# Fitting an antibody to a helical face of LsrG

The site on LsrG, the autoinducer 2-degrading protein from Pseudomonadota, posed a problem of mixed chemistry. Its largely helical surface set valine, alanine, leucine and phenylalanine among glutamates, glutamines and histidines. An antibody Fv had to cover the nonpolar groups without stripping water from polar neighbours and leaving them unpaired.

The structures and binding effects described here were a model's presumably reasonable predictions, and none was measured.

Target sequence: MYVVTVTFDVKGAFYDAFLRLVKKNASLSKEETGCRQFDVCTDNANNQVFLYEKYDSRQAFEHHLVTAHFFSFEQACIGKLDNKKVQCFEEIWPLQEE

Starting Fv: VH: EVQLVQSGAEVKKPGSSVKVSCKASGGTFSKYAFSWVRQAPGQGLEWMGVILIDFDVTNYAQKFQGRVTITADESTSTAYMELSSLRSEDTAVYYCARTKSSDIYMVFGYWGQGTLVTVSS VL: NFMLTQPHSVSESPGKTVTISCTRSSGDIRIGFVQWYQQRPGSAPTTVIYENNKRPSGVPDRFSGSIDSSSNSASLTISGLKTEDEADYYCQSYDRSVKSPVFGGGTKLTVL

Backbone model:
Amino acid sequence: MYVVTVTFDVKGAFYDAFLRLVKKNASLSKEETGCRQFDVCTDNANNQVFLYEKYDSRQAFEHHLVTAHFFSFEQACIGKLDNKKVQCFEEIWPLQEE
Amino acid sequence: EVQLVQSGAEVKKPGSSVKVSCKASGGTFSKYAFSWVRQAPGQGLEWMGVILIDFDVTNYAQKFQGRVTITADESTSTAYMELSSLRSEDTAVYYCARTKSSDIYMVFGYWGQGTLVTVSS
Amino acid sequence: NFMLTQPHSVSESPGKTVTISCTRSSGDIRIGFVQWYQQRPGSAPTTVIYENNKRPSGVPDRFSGSIDSSSNSASLTISGLKTEDEADYYCQSYDRSVKSPVFGGGTKLTVL
């Protein structure tokens, strides 16, 4: 089990476009065999989006990084963010069954 | 059946431009990524750039940034690569390559037959 | 940016097994996945291995791919060599830092 969290601070003029793009990326990511969860949490008042991503393994996350939908999402966001923070976790409580 | 059919060989003078076409059949054209890869005589494979048609996104290798333009025409299912300011070292076979699946990026599943471009004075 | 290094040539007799190596110069070979392409003289490349060890439909199971993290390398193994396997073989991975594929320099396989 491999968890990835991402926090985006999005430029205000781009925020509505970002929401459409991140939801498209999330929907396609959930179709990946190794992606178990991909939640999009929004704080619209602060133009902030939080992603909670859960993968079967680190290798499943590495597969996600080479998908067309992820590449397209990253390209569309160039120059449009004030900040992006990514964190990766291998230990989860309570323990998850396979 | 997936097929990628490229335009014919070209002979160009230094300083000119070339535009190579790649007509695709099989599958939904706009769902795939199309790359251009060249091979100089006796040399290895060199990636030039990619277009993701549905996303309207291009990405070019730094070496070719400013000289290469990759486009697509959905109505004819044809991808294009244009290389400008040609030099003798641009003499190569130019391949188009399509991703194996609609969701996997940079895994080249299908290749065109190649287009020889010769740059000579 | 990293490089993928392959031997310039390898040779082996029909019916035997050959392994072609592909060593990543920096970063982890497990990142970016590895593809293998076969190119016969005068022909376009064709894909024989994708995503480290998967075979496209129509590729014989005598072609296999593997990853070795201790040597930071990938390998293409061809068992039961046939004369039709004589070709150039390229490994390819993906460099996320520059969002570009990386090709190895190629290996000429001769079947003697």

Binder residues carry HC or LC for the heavy or light chain, and residues without a prefix belong to the target. Numbering is sequential along each chain. Each variant was built on the template, meaning the best design up to that point, and compared with it.

## 1. HC F55I / LC R96G

HC F55, in CDR-H2, lay against K24, H69 and S72, while LC R96, in CDR-L3, touched L65 and formed a salt bridge with E74. Replacing them with isoleucine and glycine was predicted to diminish binding, so the template stayed. The variant could not be placed reliably on the target. Losing the ring, the charge pair or both may have been responsible.

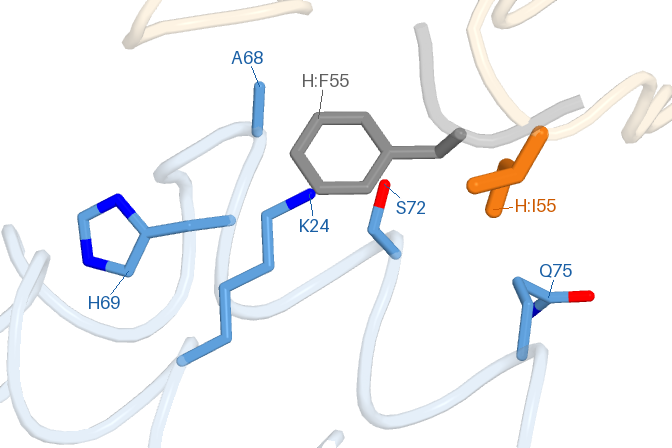
HC F55I, with the old side chain gray, the new one orange and target residues K24, A68, H69, S72 and Q75 blue. Here and below, any dashes link polar atoms that lie close in one sampled model; the text counts only contacts that most of the models share.

## 2. HC S102P / LC F33M

HC S102, which only grazed A68, became proline, and LC F33, which covered E62, H63 and V66 from CDR-L1, became methionine. Expected affinity hardly moved, and neither replacement was kept. Proline remained at the margin of A68, and methionine retained only H63, suggesting that the ring's wider coverage added little.

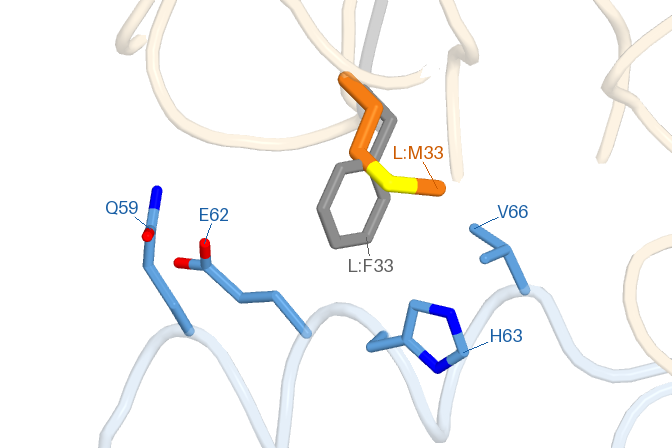
LC F33M beside target residues Q59, E62, H63 and V66.

## 3. HC D103F

Phenylalanine replaced HC D103, a CDR-H3 residue that made a main-chain hydrogen bond with A68. This was predicted to boost binding, and the variant became the template. The bond survived, and the ring reached E32 and H69. The larger side chain probably made use of surface that the short aspartate could not reach.

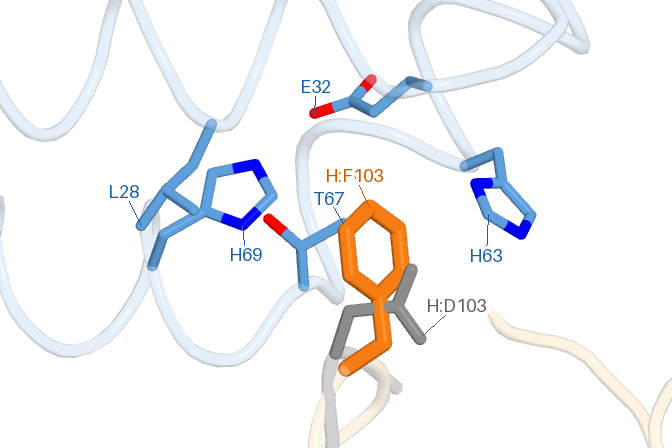
HC D103F with target residues L28, E32, H63, T67 and H69.

## 4. HC Y105W / LC K99S

HC Y105, resting on V66, A68 and F71, became tryptophan. LC K99, which touched F71 and paired with E74 from CDR-L3, became serine. The predicted effect was positive, and both were carried forward. Each new residue touched only F71 and the salt bridge was gone, so the contacts did not explain the gain. Neither replacement could be credited separately.

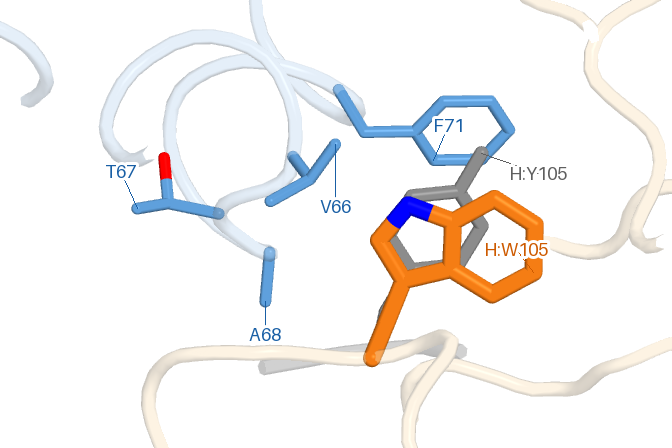
HC Y105W near target residues V66, T67, A68 and F71.

## 5. HC F55L / LC Y94G

Leucine replaced HC F55, which in this template met L28, A68, H69 and S72, and glycine replaced LC Y94, which leaned on V66 from CDR-L3. The pair was expected to reduce affinity sharply and was dropped.

Leucine kept only A68 and S72, and glycine scarcely reached V66. Elsewhere, HC I104 lost H63, HC W105 lost F71 and LC F33 lost Q59, although the LC R30 backbone gained a hydrogen bond to Q59. One or both rings may have helped seat the neighbouring loops.

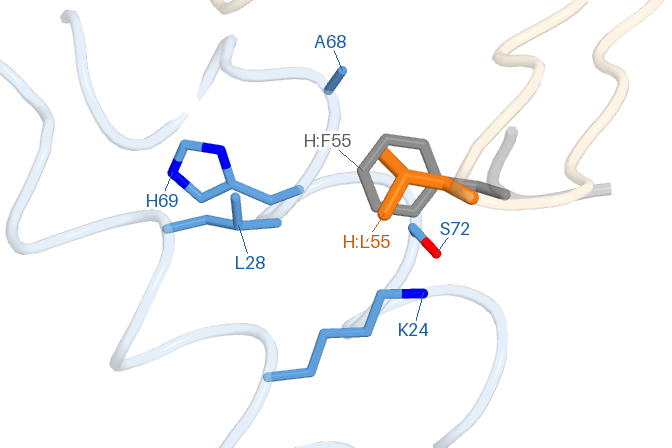
HC F55L among target residues K24, L28, A68, H69 and S72.

## 6. LC Y94R / LC R96T

LC Y94, on V66, became arginine, while LC R96, the partner of L65 and E74, became threonine. The predicted effect was strongly negative, leaving the template unchanged. The new arginine touched L65 and V66 and hydrogen-bonded to the L65 backbone, but threonine found no lasting contact and LC F33 slipped off V66. An arginine elsewhere in the loop apparently could not make up for the combined loss of ring and salt bridge.

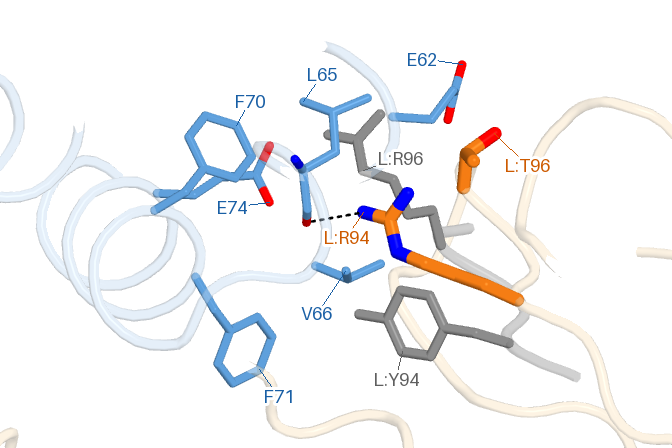
LC Y94R / LC R96T facing target residues E62, L65, V66, F70, F71 and E74.

## 7. HC N59E

HC N59, which sat against F71 from CDR-H2, became glutamate. Binding was predicted to stay about the same, and asparagine was retained. Glutamate also lay on F71, so this contact seemed to tolerate extra length and a negative charge.

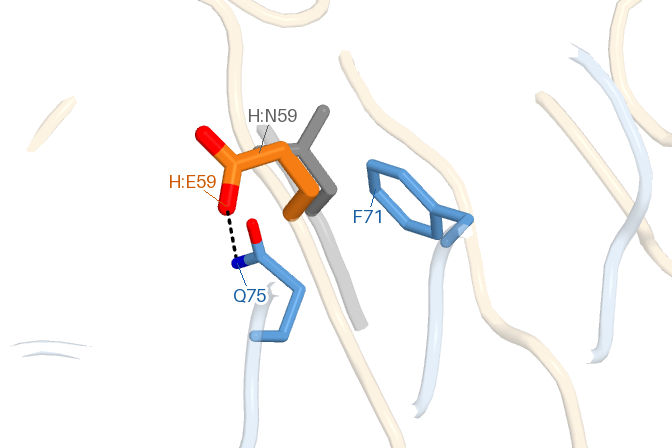
HC N59E next to target residues F71 and Q75.

## 8. LC E51T

Threonine replaced LC E51, a CDR-L2 residue that merely brushed H63. This was expected neither to help nor to hurt, and the template stood. Threonine made no persistent contact, as might be expected for a position at the rim of the interface.

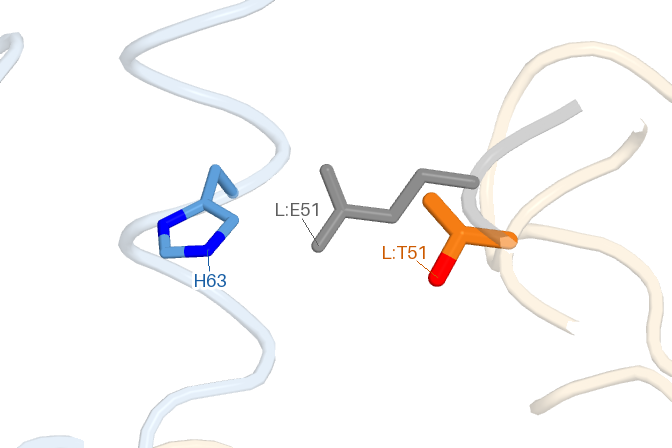
LC E51T with target residue H63.

## 9. HC F103E

HC F103, now lying on E31 and H69 while bonding to the A68 backbone, became glutamate. The replacement was expected to enhance affinity and entered the template. Glutamate kept the main-chain bond and settled against T67, and HC W105 gained contact with A68.

Since glutamate ranked above phenylalanine, and phenylalanine above aspartate, neither aromaticity nor charge alone accounted for the order. Length with enough flexibility to lie along T67 was a plausible explanation.

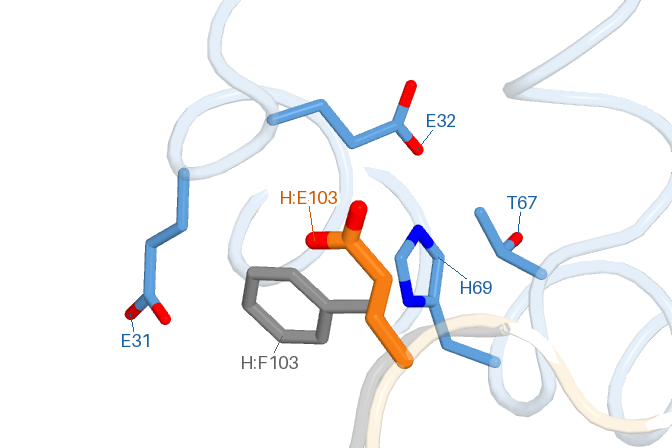
HC F103E beside target residues E31, E32, T67 and H69.

## 10. HC F55D / LC R96Y

Aspartate took the place of HC F55 over L28, A68, H69 and S72, and tyrosine that of LC R96 beside L65 and E74. Together they were predicted to diminish binding greatly, and both were discarded.

Aspartate formed a salt bridge with K24 and a hydrogen bond to S72. Tyrosine touched L65 and V66 and bonded to the E62 backbone, but the E74 pairing vanished and LC S99 left F71. Polar groups pay a price for shedding water, and these new bonds probably returned too little to offset the losses.

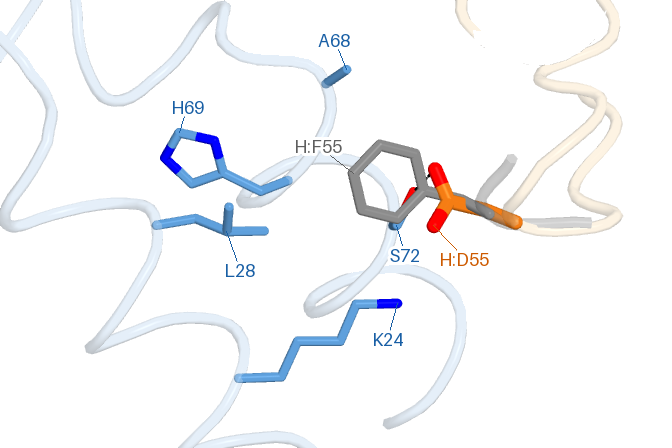
HC F55D among target residues K24, L28, A68, H69 and S72.

## 11. LC F33L

LC F33, spanning Q59, E62, H63 and V66, became leucine. The predicted effect was neutral, so phenylalanine stayed. Leucine only skimmed V66, while HC E103 gained a hydrogen bond to H63. That bond may have compensated, but the earlier methionine variant also suggested that this ring mattered less than its footprint implied.

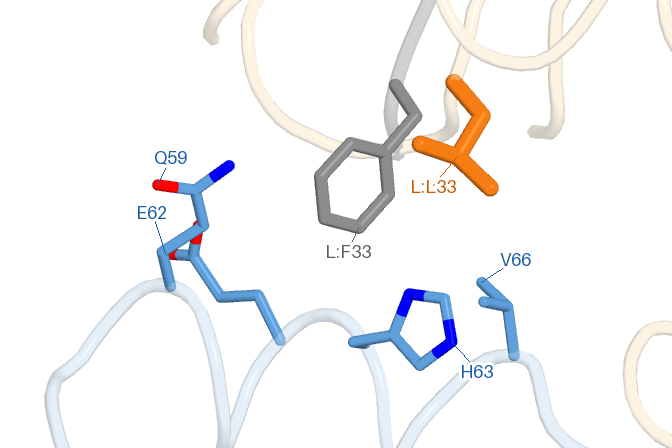
LC F33L against target residues Q59, E62, H63 and V66.

## 12. LC I31T / LC S99R

LC I31, touching E62 from CDR-L1, became threonine, and LC S99, touching F71, became arginine. The combination was predicted to boost binding and became the template.

Threonine kept the E62 contact. Arginine stretched along F71, E74 and Q75, forming a salt bridge with E74 and hydrogen bonds to Q75 and the F71 backbone. The HC T58 backbone also gained a bond to Q75. The guanidinium group, able to serve several acceptors at once, was the likelier source of the gain, though it was not tested alone.

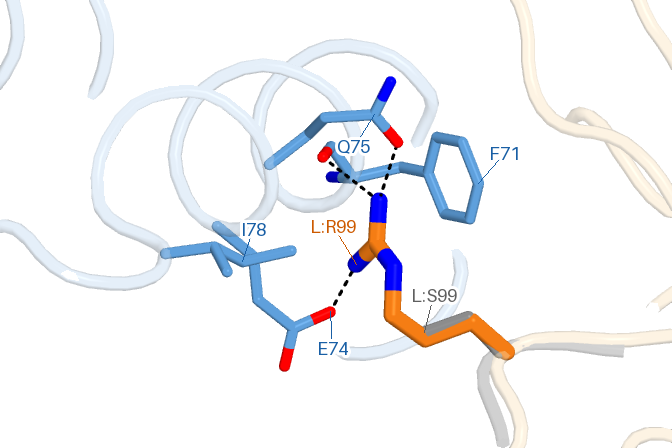
LC S99R with target residues F71, E74, Q75 and I78.

## 13. HC L52V

HC L52, which bridged A68 and F71 from CDR-H2, was shortened to valine. This was expected to hurt and was not kept. Valine reached only F71. HC F55 also lost A68 and LC F33 lost Q59, although HC N59 picked up Q75. Leucine's extra length probably filled the space beside the small alanine.

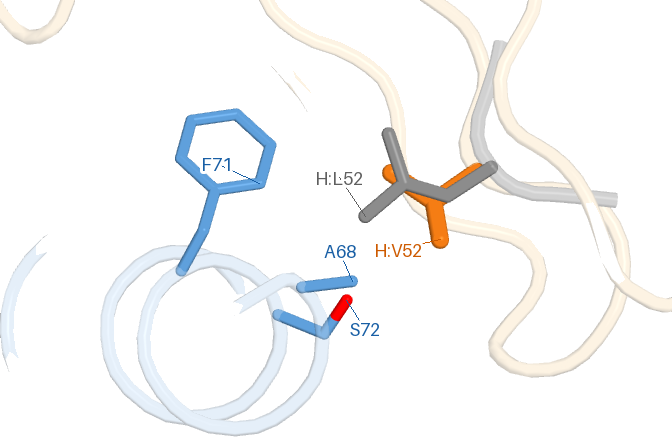
HC L52V near target residues A68, F71 and S72.

## 14. LC Y94K

Lysine replaced LC Y94 at its contact with V66. Affinity was expected to fall steeply, and the template kept its tyrosine. Lysine hardly met V66, and the backbone hydrogen bonds from HC W105 to V66 and HC T58 to Q75 disappeared. LC R30 no longer sat near the like-charged R58, but that brought no rescue. This single replacement suggested that the ring both covered V66 and helped position the heavy chain.

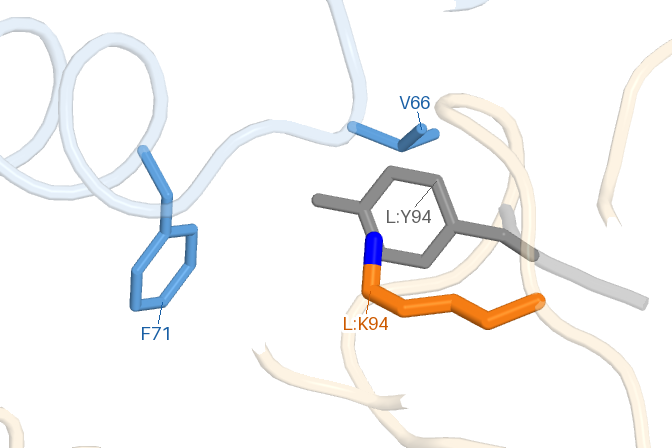
LC Y94K beside target residues V66 and F71.

## 15. HC V57T / LC R99K

HC V57, nestled against F71, S72 and Q75, became threonine, and LC R99, bonded to F71, E74 and Q75, became lysine. The predicted effect was negative, and neither was adopted.

Threonine kept F71 and Q75 and hydrogen-bonded to S72. Lysine still touched F71 and paired with E74, but lacked arginine's hydrogen bonds to F71 and Q75. The HC T58 bond to Q75 was lost too, as was the close approach of LC R30 to R58. The thinner polar network may have been the cost, though a hydroxyl near F71 could also have contributed.

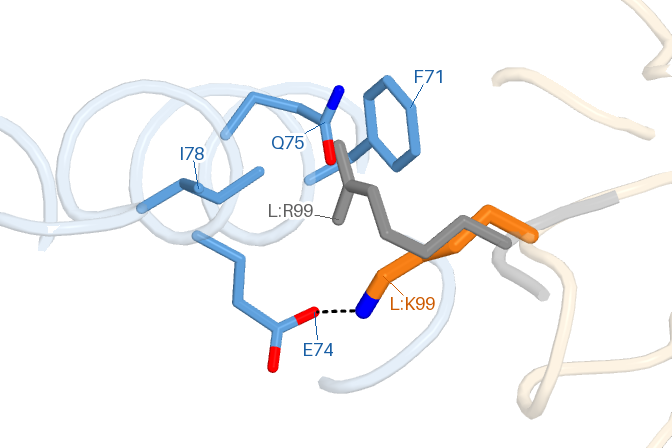
LC R99K with target residues F71, E74, Q75 and I78.

## The final design and what the site favored

Variant 12 was the best overall, differing from the start by HC D103E / HC Y105W / LC I31T / LC K99R. It was predicted to bind far better than the starting Fv, and its interface was modelled with confidence.

Final Fv: VH: EVQLVQSGAEVKKPGSSVKVSCKASGGTFSKYAFSWVRQAPGQGLEWMGVILIDFDVTNYAQKFQGRVTITADESTSTAYMELSSLRSEDTAVYYCARTKSSEIWMVFGYWGQGTLVTVSS VL: NFMLTQPHSVSESPGKTVTISCTRSSGDIRTGFVQWYQQRPGSAPTTVIYENNKRPSGVPDRFSGSIDSSSNSASLTISGLKTEDEADYYCQSYDRSVRSPVFGGGTKLTVL

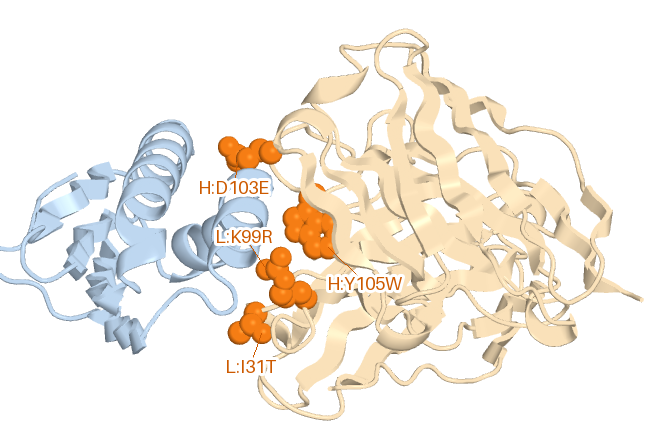
The final complex, with the target pale blue, the binder pale orange and side chains that differ from the start as orange spheres.

The predictions favored a substantial nonpolar cover for V66, A68 and F71. The clearest cases were tyrosine at LC 94 and the full length of leucine at HC 52. Phenylalanine at HC 55, valine at HC 57 and tryptophan at HC 105 were also preferred, though only on the evidence of paired replacements.

Around that core, the favored design placed arginines at LC 96 and LC 99 against E74, with the latter also bonding to Q75, again judged from paired replacements. CDR-H3 held V66 and A68 through its backbone, and glutamate was the best residue tried at HC 103. HC 59, HC 102, LC 33 and LC 51 tolerated the changes made there. The predictions argued against shortening the core side chains, exchanging the core's rings for charges or giving up the LC R96 salt bridge, even when new polar contacts appeared in return.